# Side-chain swaps in a nanobody against a bacterial nucleotidyltransferase domain-containing protein

Target: MLTGSDQKLILELKRRVQKAAGDRLQSLVAYGSRAWGGAGPDSDLDVAAIIQGLTPELETALQEAAYQVMWDHDFSPLISLKVFDAKNFAAFQEQGFSFYRKVAREGISL

Starting nanobody, numbered sequentially: DVQLQASGGGSVQAGGSLRLSCVASQNILGFIAMGWYRQVPGSQRERVALIDDSRSDYAGSVEGRFTISRDNAKNSIYLQMNNLKPEDSAVYYCRARLSGYYWGQGTQVTVSS

Structure prediction before any mutation:
């Protein structure tokens, strides 16, 4: 489960990602050990950003946003941000690939 | 595990300069970030300076007086401290972040008025 200290970092991540992506941000979802349990103090915060009309420039901006959040929080934790085009994500989910289905079903919406 | 060895502390009069060094036990090219922190007894450690491969940042109280630098060939970072003030007296620690994070041993800086 996400901790209280994770909440402060997550609020800043959401703010910066929303600023960079605007109306293109379809969802921002936490997954992995910090979302589902089993995380240690050094575990990454795994986050998926689902973006309508993803471009390389927007992906770079989103990765920079996550990096700045890490910088401001002394890189504790690291953020592993994966950025997905919304149409591609939906297609892989419909094709039954387990990662996309699990994130969509069991991820924690941020 | 990564080991960090800080050195270069000492006693100096106000207005003086010191240069701290921090040597890592392995190649720092893979490190995400490194930094200098300081602690006065009874207080929490405070970040003084942070550096990665392209940018650096400073606490407001040391901006313009301190410079962090990185020498990848020597697996080291440095803190050049100019125009030292008695308020800068503290134990200085270096820190590195990669898959985990690591602290060096402290080096004492004492600035007399």
């Amino acid at each position: 489960m996400l901790t209280g200290s994770d909440q402060k970092l997550i609020l800043e991540l959401k703010r910066r990602v929303q600023k960079a992506a605007g109306d293109r941000l379809q969802s921002l979802v936490a997954y992995g050990s910090r979302a589902w349990g089993g995380a240690g103090p050094d575990s990454d915060l795994d986050v998926a950003a689902i973006i309508q009309g993803l471009t390389p420039e927007l992906e770079t901006a989103l990765q920079e946003a996550a990096y700045q959040v890490m910088w401001d929080h002394d890189f504790s934790p690291l953020i592993s941000l994966k950025v997905f085009d919304a149409k591609n994500f939906a297609a892989f989910q419909e094709q039954g690939f387990s990662f996309y289905r699990k994130v969509a079903r069991e991820g924690i919406s941020l | 595990d990564v080991q960090l060895q800080a050195s270069g502390g000492g006693s100096v009069q106000a207005g003086g300069s010191l240069r701290l060094s921090c040597v890592a036990s392995q190649n720092i090219l893979g490190f995400i970030a490194m930094g200098w922190y300081r602690q006065v007894p009874g207080s929490q450690r405070e970040r003084v300076a942070l550096i990665d491969d392209s940018r650096s940042d400073y606490a407001g109280s040391v901006e313009g007086r301190f410079t962090i630098s990185r020498d990848n060939a020597k697996n080291s970072i440095y803190l050049q401290m100019n125009n030292l003030k008695p308020e800068d007296s503290a134990v200085y620690y270096c820190r590195a972040r990669l898959s985990g994070y690591y602290w060096g041993q402290g080096t004492q800086v004492t600035v007399s008025s």

Every structure and every effect on binding described here was predicted computationally rather than measured.

## Step 1: arginine in place of Ser54

This swap in the binder's CDR2 ranked better than the starting design. Serine had made no steady contact, whereas arginine formed a salt bridge with target Glu64 and lay against target Tyr67, which binder Arg55 released. Its length and charge probably suited this acidic and aromatic stretch of helix. The variant became the reference, the design against which later swaps were made and compared.

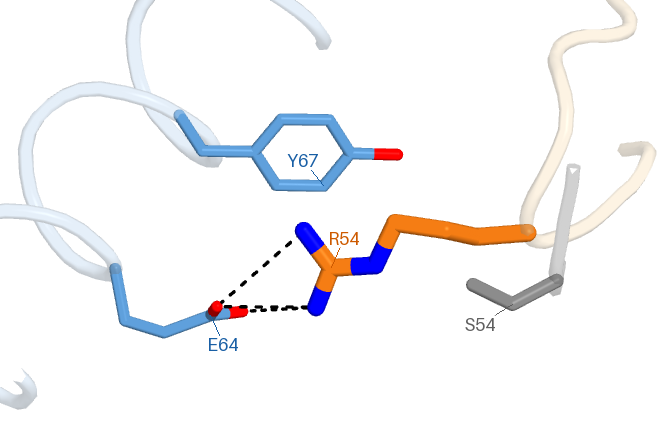
Arginine in place of Ser54 near Glu64 and Tyr67, with the old side chain gray, the new one orange and target residues blue. These views use one predicted model apiece and draw its polar contacts as dashes; the text goes by what most predictions agree on, which may be fewer bonds.

## Step 2: phenylalanine in place of Leu50, glutamine in place of Asp52

The pair ranked far worse, with no reliable binding pose. In the reference, Leu50 had rested against target Trp71 and Phe75, while Asp52 had hydrogen-bonded to target Tyr67 and touched Trp71. Either larger side chain might have crowded these rings.

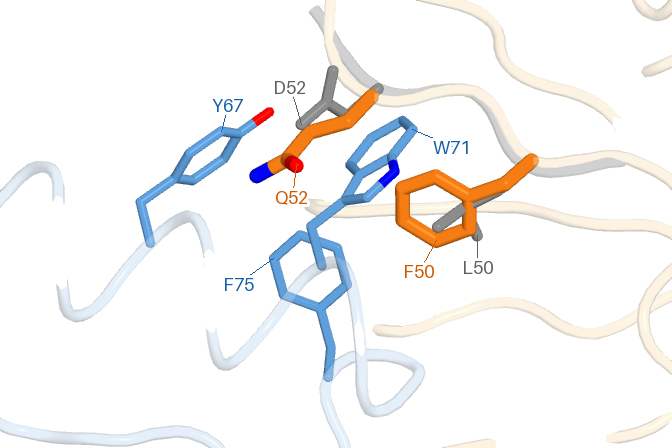
Phe50 and Gln52 laid onto the reference pose, with target Tyr67, Trp71 and Phe75.

## Step 3: valine in place of Arg54, asparagine in place of Gly100

The predicted effect was strongly negative, and the binder's placement became uncertain. Valine could not reproduce the salt bridge to target Glu64, while Gly100 had only grazed target Asp42. The two swaps' contributions could not be separated.

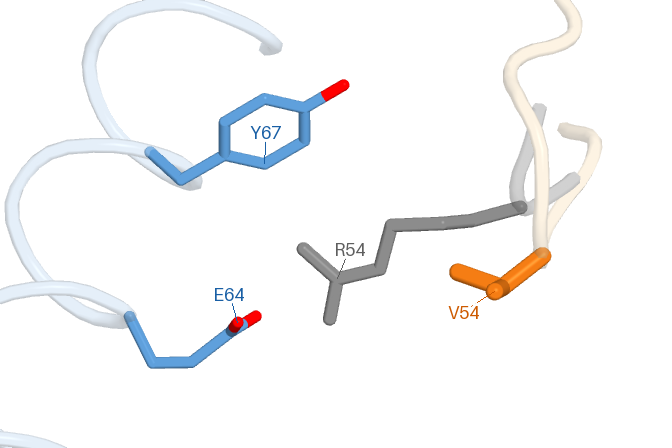
Valine in place of Arg54, with target Glu64 and Tyr67.

## Step 4: phenylalanine in place of Leu50, tryptophan in place of Arg55, threonine in place of Ser99

This combination scored far below the reference and yielded no trustworthy pose. Arg55 had hydrogen-bonded to target Gln68 and lain against Trp71; Ser99 had only brushed target Asp42. Bulky rings at 50 and 55 may have fitted poorly around Trp71. Phe50 had now appeared in two large losses, though never alone.

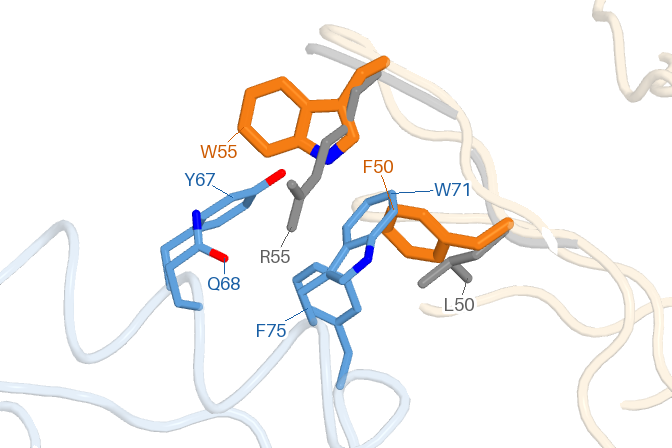
Trp55 and Phe50 laid onto the reference pose, with target Tyr67, Gln68, Trp71 and Phe75.

## Step 5: lysine in place of Arg54

Lysine was predicted to weaken binding. Despite its positive charge, it held neither Glu64 nor Tyr67 of the target, and binder Ile32 and Arg55 took up contacts with Tyr67. Arginine's longer reach and flat guanidinium group apparently mattered beyond charge, and Arg54 was kept.

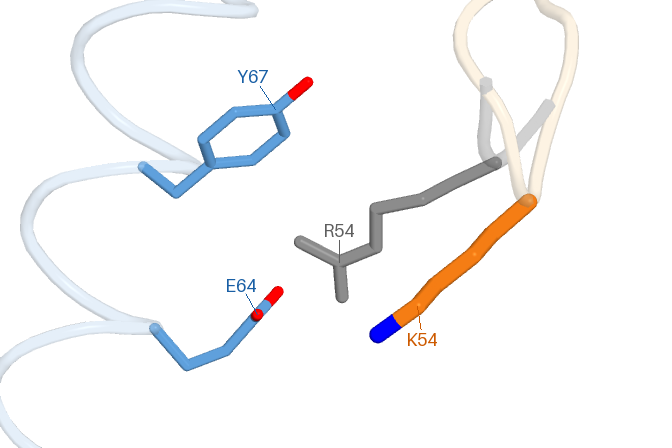
Lysine in place of Arg54, with target Glu64 and Tyr67.

## Step 6: leucine in place of Ile32, valine in place of Arg97

The pair ranked about level with the reference and was not adopted. Residue 32, in CDR1, moved from target Phe75 and Leu78 to Tyr67. Val97, in CDR3, still touched Phe75 but lost arginine's hydrogen bond to that residue's backbone and its contact with Leu78.

Elsewhere in the binder, Arg47 lost its bonds to target Trp71 and Asp74, and Arg54 left Tyr67. However, Arg95 gained a salt bridge to Asp74 and Tyr101 engaged Leu78, which may have compensated.

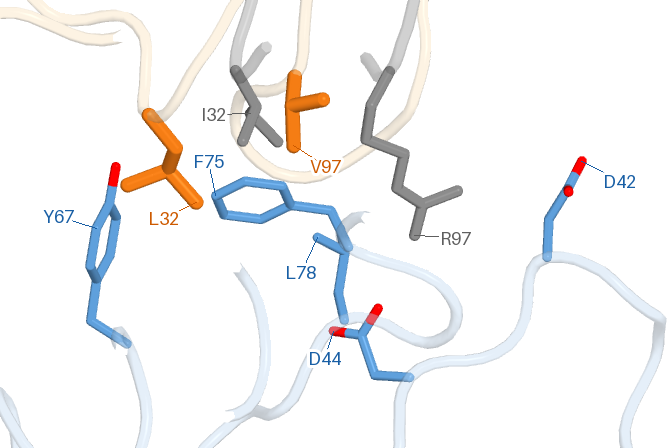
Val97 and Leu32, with target Asp42, Asp44, Tyr67, Phe75 and Leu78.

## Step 7: glycine in place of Arg55

This single swap was expected to hurt badly, and no dependable pose emerged. Glycine had no side chain to bond with target Gln68 or cover Trp71, and it may also have loosened CDR2.

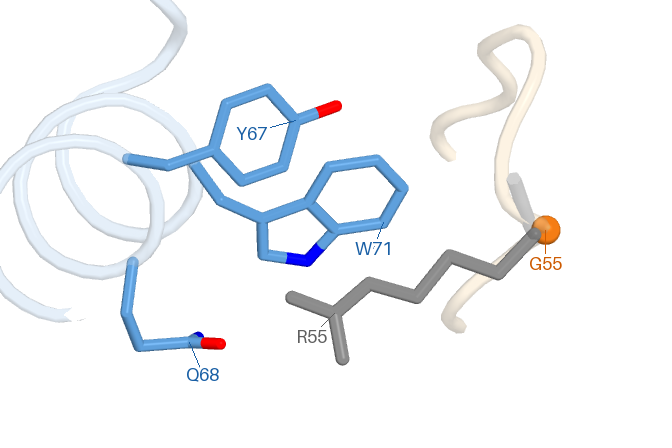
Glycine in place of Arg55, with target Tyr67, Gln68 and Trp71.

## Step 8: glutamine in place of Ser56, asparagine in place of Arg95

The predicted effect was negligible, so the reference stood. Residue 56 remained at the fringe of target Trp71. Asn95 lost arginine's hydrogen bond to the backbone of target Asp74, but binder Tyr101 left target Asp42 and supplied such a bond, possibly offsetting the loss.

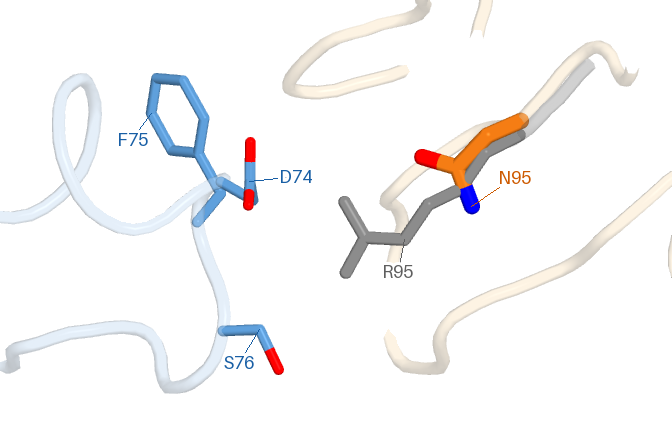
Asparagine in place of Arg95, with target Asp74, Phe75 and Ser76.

## Step 9: leucine in place of Arg54, alanine in place of Ser56

Together these ranked far worse, leaving the pose unresolved. Ser56 had scarcely met target Trp71, so suspicion fell on leucine, which could not pair with target Glu64. The starting serine had also lacked that salt bridge, so a hydrophobic side chain may have carried an additional cost.

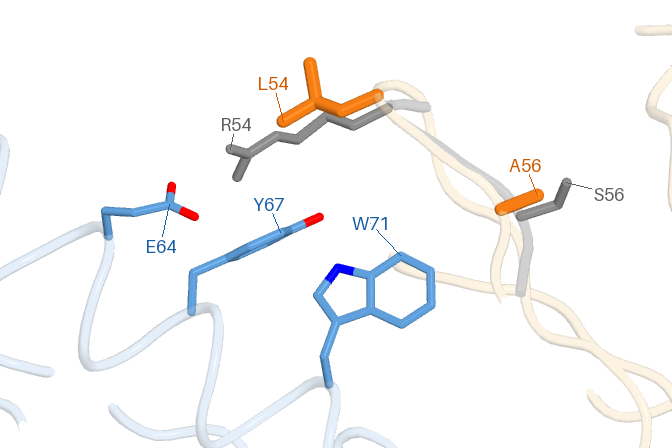
Leu54 and Ala56, with target Glu64, Tyr67 and Trp71.

## Step 10: leucine in place of Ile32, tyrosine in place of Arg95, histidine in place of Tyr101

The variant scored far below the reference and could not be placed reliably. All three original residues had met one target loop: Ile32 at Phe75 and Leu78, Arg95 at Asp74, and Tyr101 at Phe75 and Ser76. Changing them together may have left no compensating contact, although no single swap could be blamed.

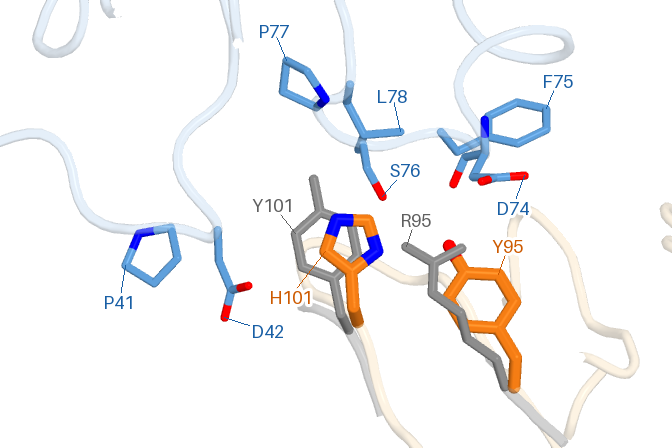
His101 and Tyr95 laid onto the reference pose, with target Pro41, Asp42 and the Asp74–Leu78 loop.

## Step 11: glycine in place of Leu98, isoleucine in place of Tyr101

These CDR3 swaps were predicted to strengthen binding, and both entered the reference. Residue 98 only skimmed target Leu78 before and after. Ile101 lost tyrosine's hydrogen bond to the backbone of target Phe75 and kept only faint contact with Asp42 and Ser76. The contacts therefore did not explain the gain.

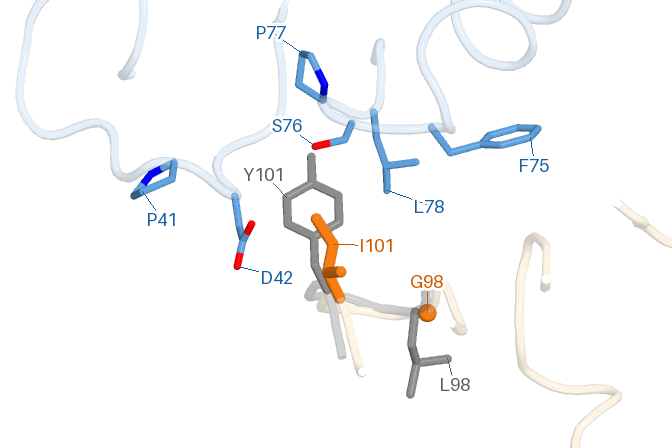
Ile101 and Gly98, with target Pro41, Asp42, Phe75, Ser76, Pro77 and Leu78.

## Step 12: leucine in place of Arg97

Leucine ranked far worse than the new reference. It still touched target Phe75 but lost the backbone hydrogen bond and the contact with Leu78. Binder Ile32 also left both residues for target Tyr67, which Arg54 released, and a new salt bridge from binder Arg95 to target Asp74 did not make up the difference. Valine may have been tolerated in step 6 because Tyr101, now absent, had covered Leu78.

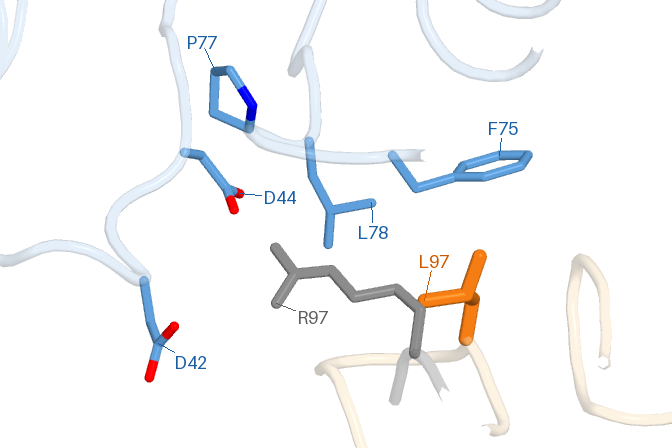
Leucine in place of Arg97, with target Asp42, Asp44, Phe75, Pro77 and Leu78.

## Step 13: tyrosine in place of Arg97

The predicted effect was again strongly negative. Tyrosine touched target Phe75 and hydrogen-bonded to the side chain and backbone of Asp74, while binder Arg95 traded its backbone bond to Asp74 for a salt bridge. Both residue 97 and Ile32 lost target Leu78, and Arg54 lost Tyr67. New polar bonds seemingly could not replace that packing, and Arg97 stayed.

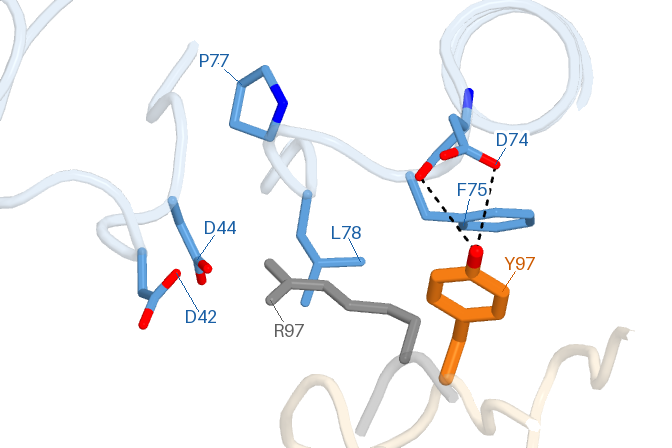
Tyrosine in place of Arg97, with target Asp42, Asp44, Asp74, Phe75, Pro77 and Leu78.

## Step 14: glutamate in place of Asp57

Glutamate scored about the same as the reference and was not retained. The longer acid stayed against target Trp71 and added a hydrogen bond to it, while binder Leu50 lost target Phe75. These changes may have cancelled out.

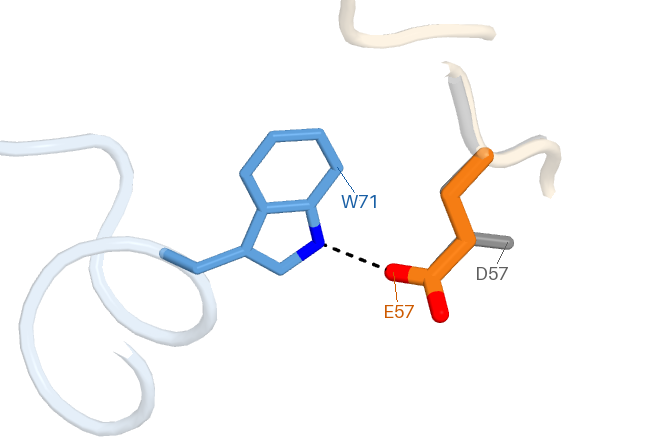
Glutamate in place of Asp57, with target Trp71.

## Step 15: alanine in place of Ser56

This swap was expected neither to help nor to hurt, and serine remained. Both side chains were marginal to target Trp71, although binder Leu50 again lost target Phe75. The result supported Leu54 as the cause of the loss in step 9, albeit on a different reference.

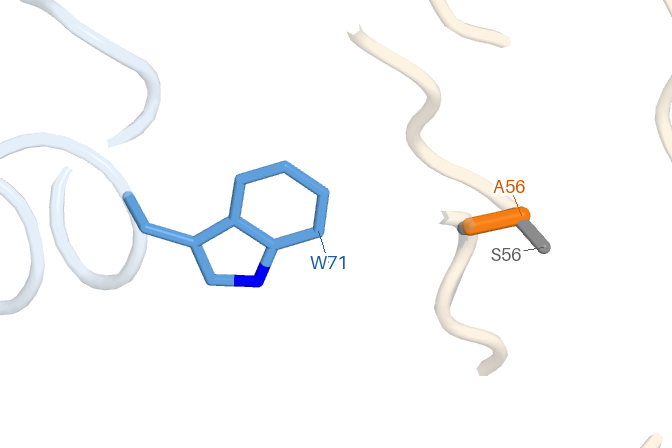
Alanine in place of Ser56, with target Trp71.

## Step 16: lysine in place of Arg55, alanine in place of Ser99, arginine in place of Gly100

The combination ranked better and became the reference. Lys55 preserved the contacts with target Gln68 and Trp71 and added one with Tyr67. Where neither Ser99 nor Gly100 had held a steady contact, Ala99 grazed target Asp42 and Arg100 settled against it. Opposite charges may have helped, although no salt bridge was modelled there and no swap was isolated.

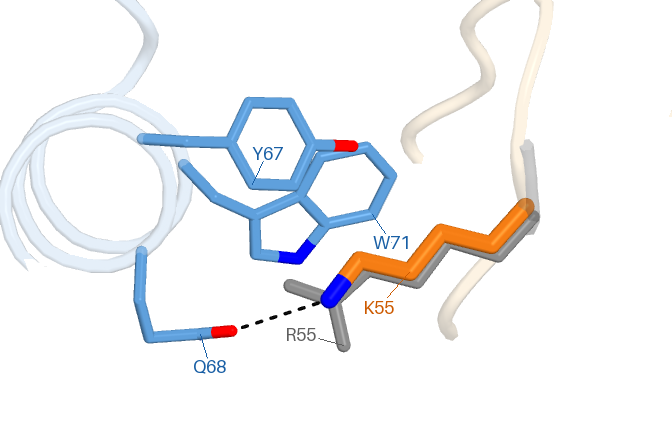
Lysine in place of Arg55, with target Tyr67, Gln68 and Trp71.

## The resulting design and the target's preferences

The best design carried Arg54, Lys55, Gly98, Ala99, Arg100 and Ile101. It ranked far better than the start, with a confidently predicted interface.

Final nanobody: DVQLQASGGGSVQAGGSLRLSCVASQNILGFIAMGWYRQVPGSQRERVALIDDRKSDYAGSVEGRFTISRDNAKNSIYLQMNNLKPEDSAVYYCRARGARIYWGQGTQVTVSS

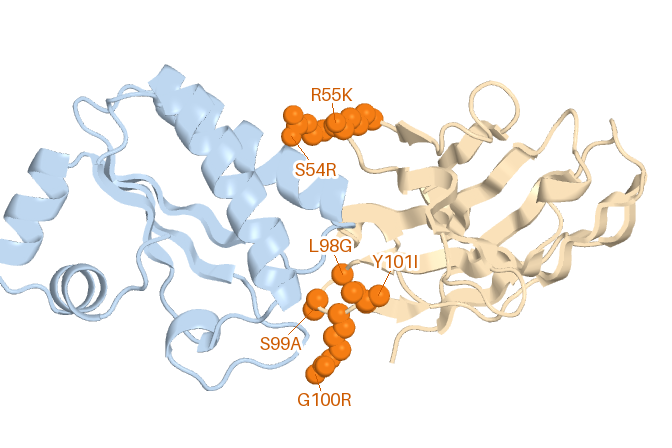
The final complex, with the target pale blue, the binder pale orange and side chains that differ from the start as orange spheres.

Along the target's helix, the predictions favored arginine at binder position 54, reaching Glu64 and Tyr67, and a long, basic side chain at 55, spanning Gln68 and Trp71. Binder Leu50, Asp52 and Asp57 completed the contacts around Trp71.

At the target's loop, they favored Arg97, which bonded to the Phe75 backbone and, with binder Ile32, covered Phe75 and Leu78. Binder Tyr37, Arg47 and Arg95 supplied polar partners for target Asp74, although Arg95 was replaceable in one combination. Positions 56 and 57 tolerated modest changes, and a trimmed residue 98, Ile101 and an Arg100 beside target Asp42 were favored only within combinations.

The predictions argued against lysine at 54, glycine at 55, and leucine or tyrosine at 97. Less certainly, because those swaps came in groups, they disfavored hydrophobic residues at 54 and larger side chains at 50, 52 and 55 around target Trp71.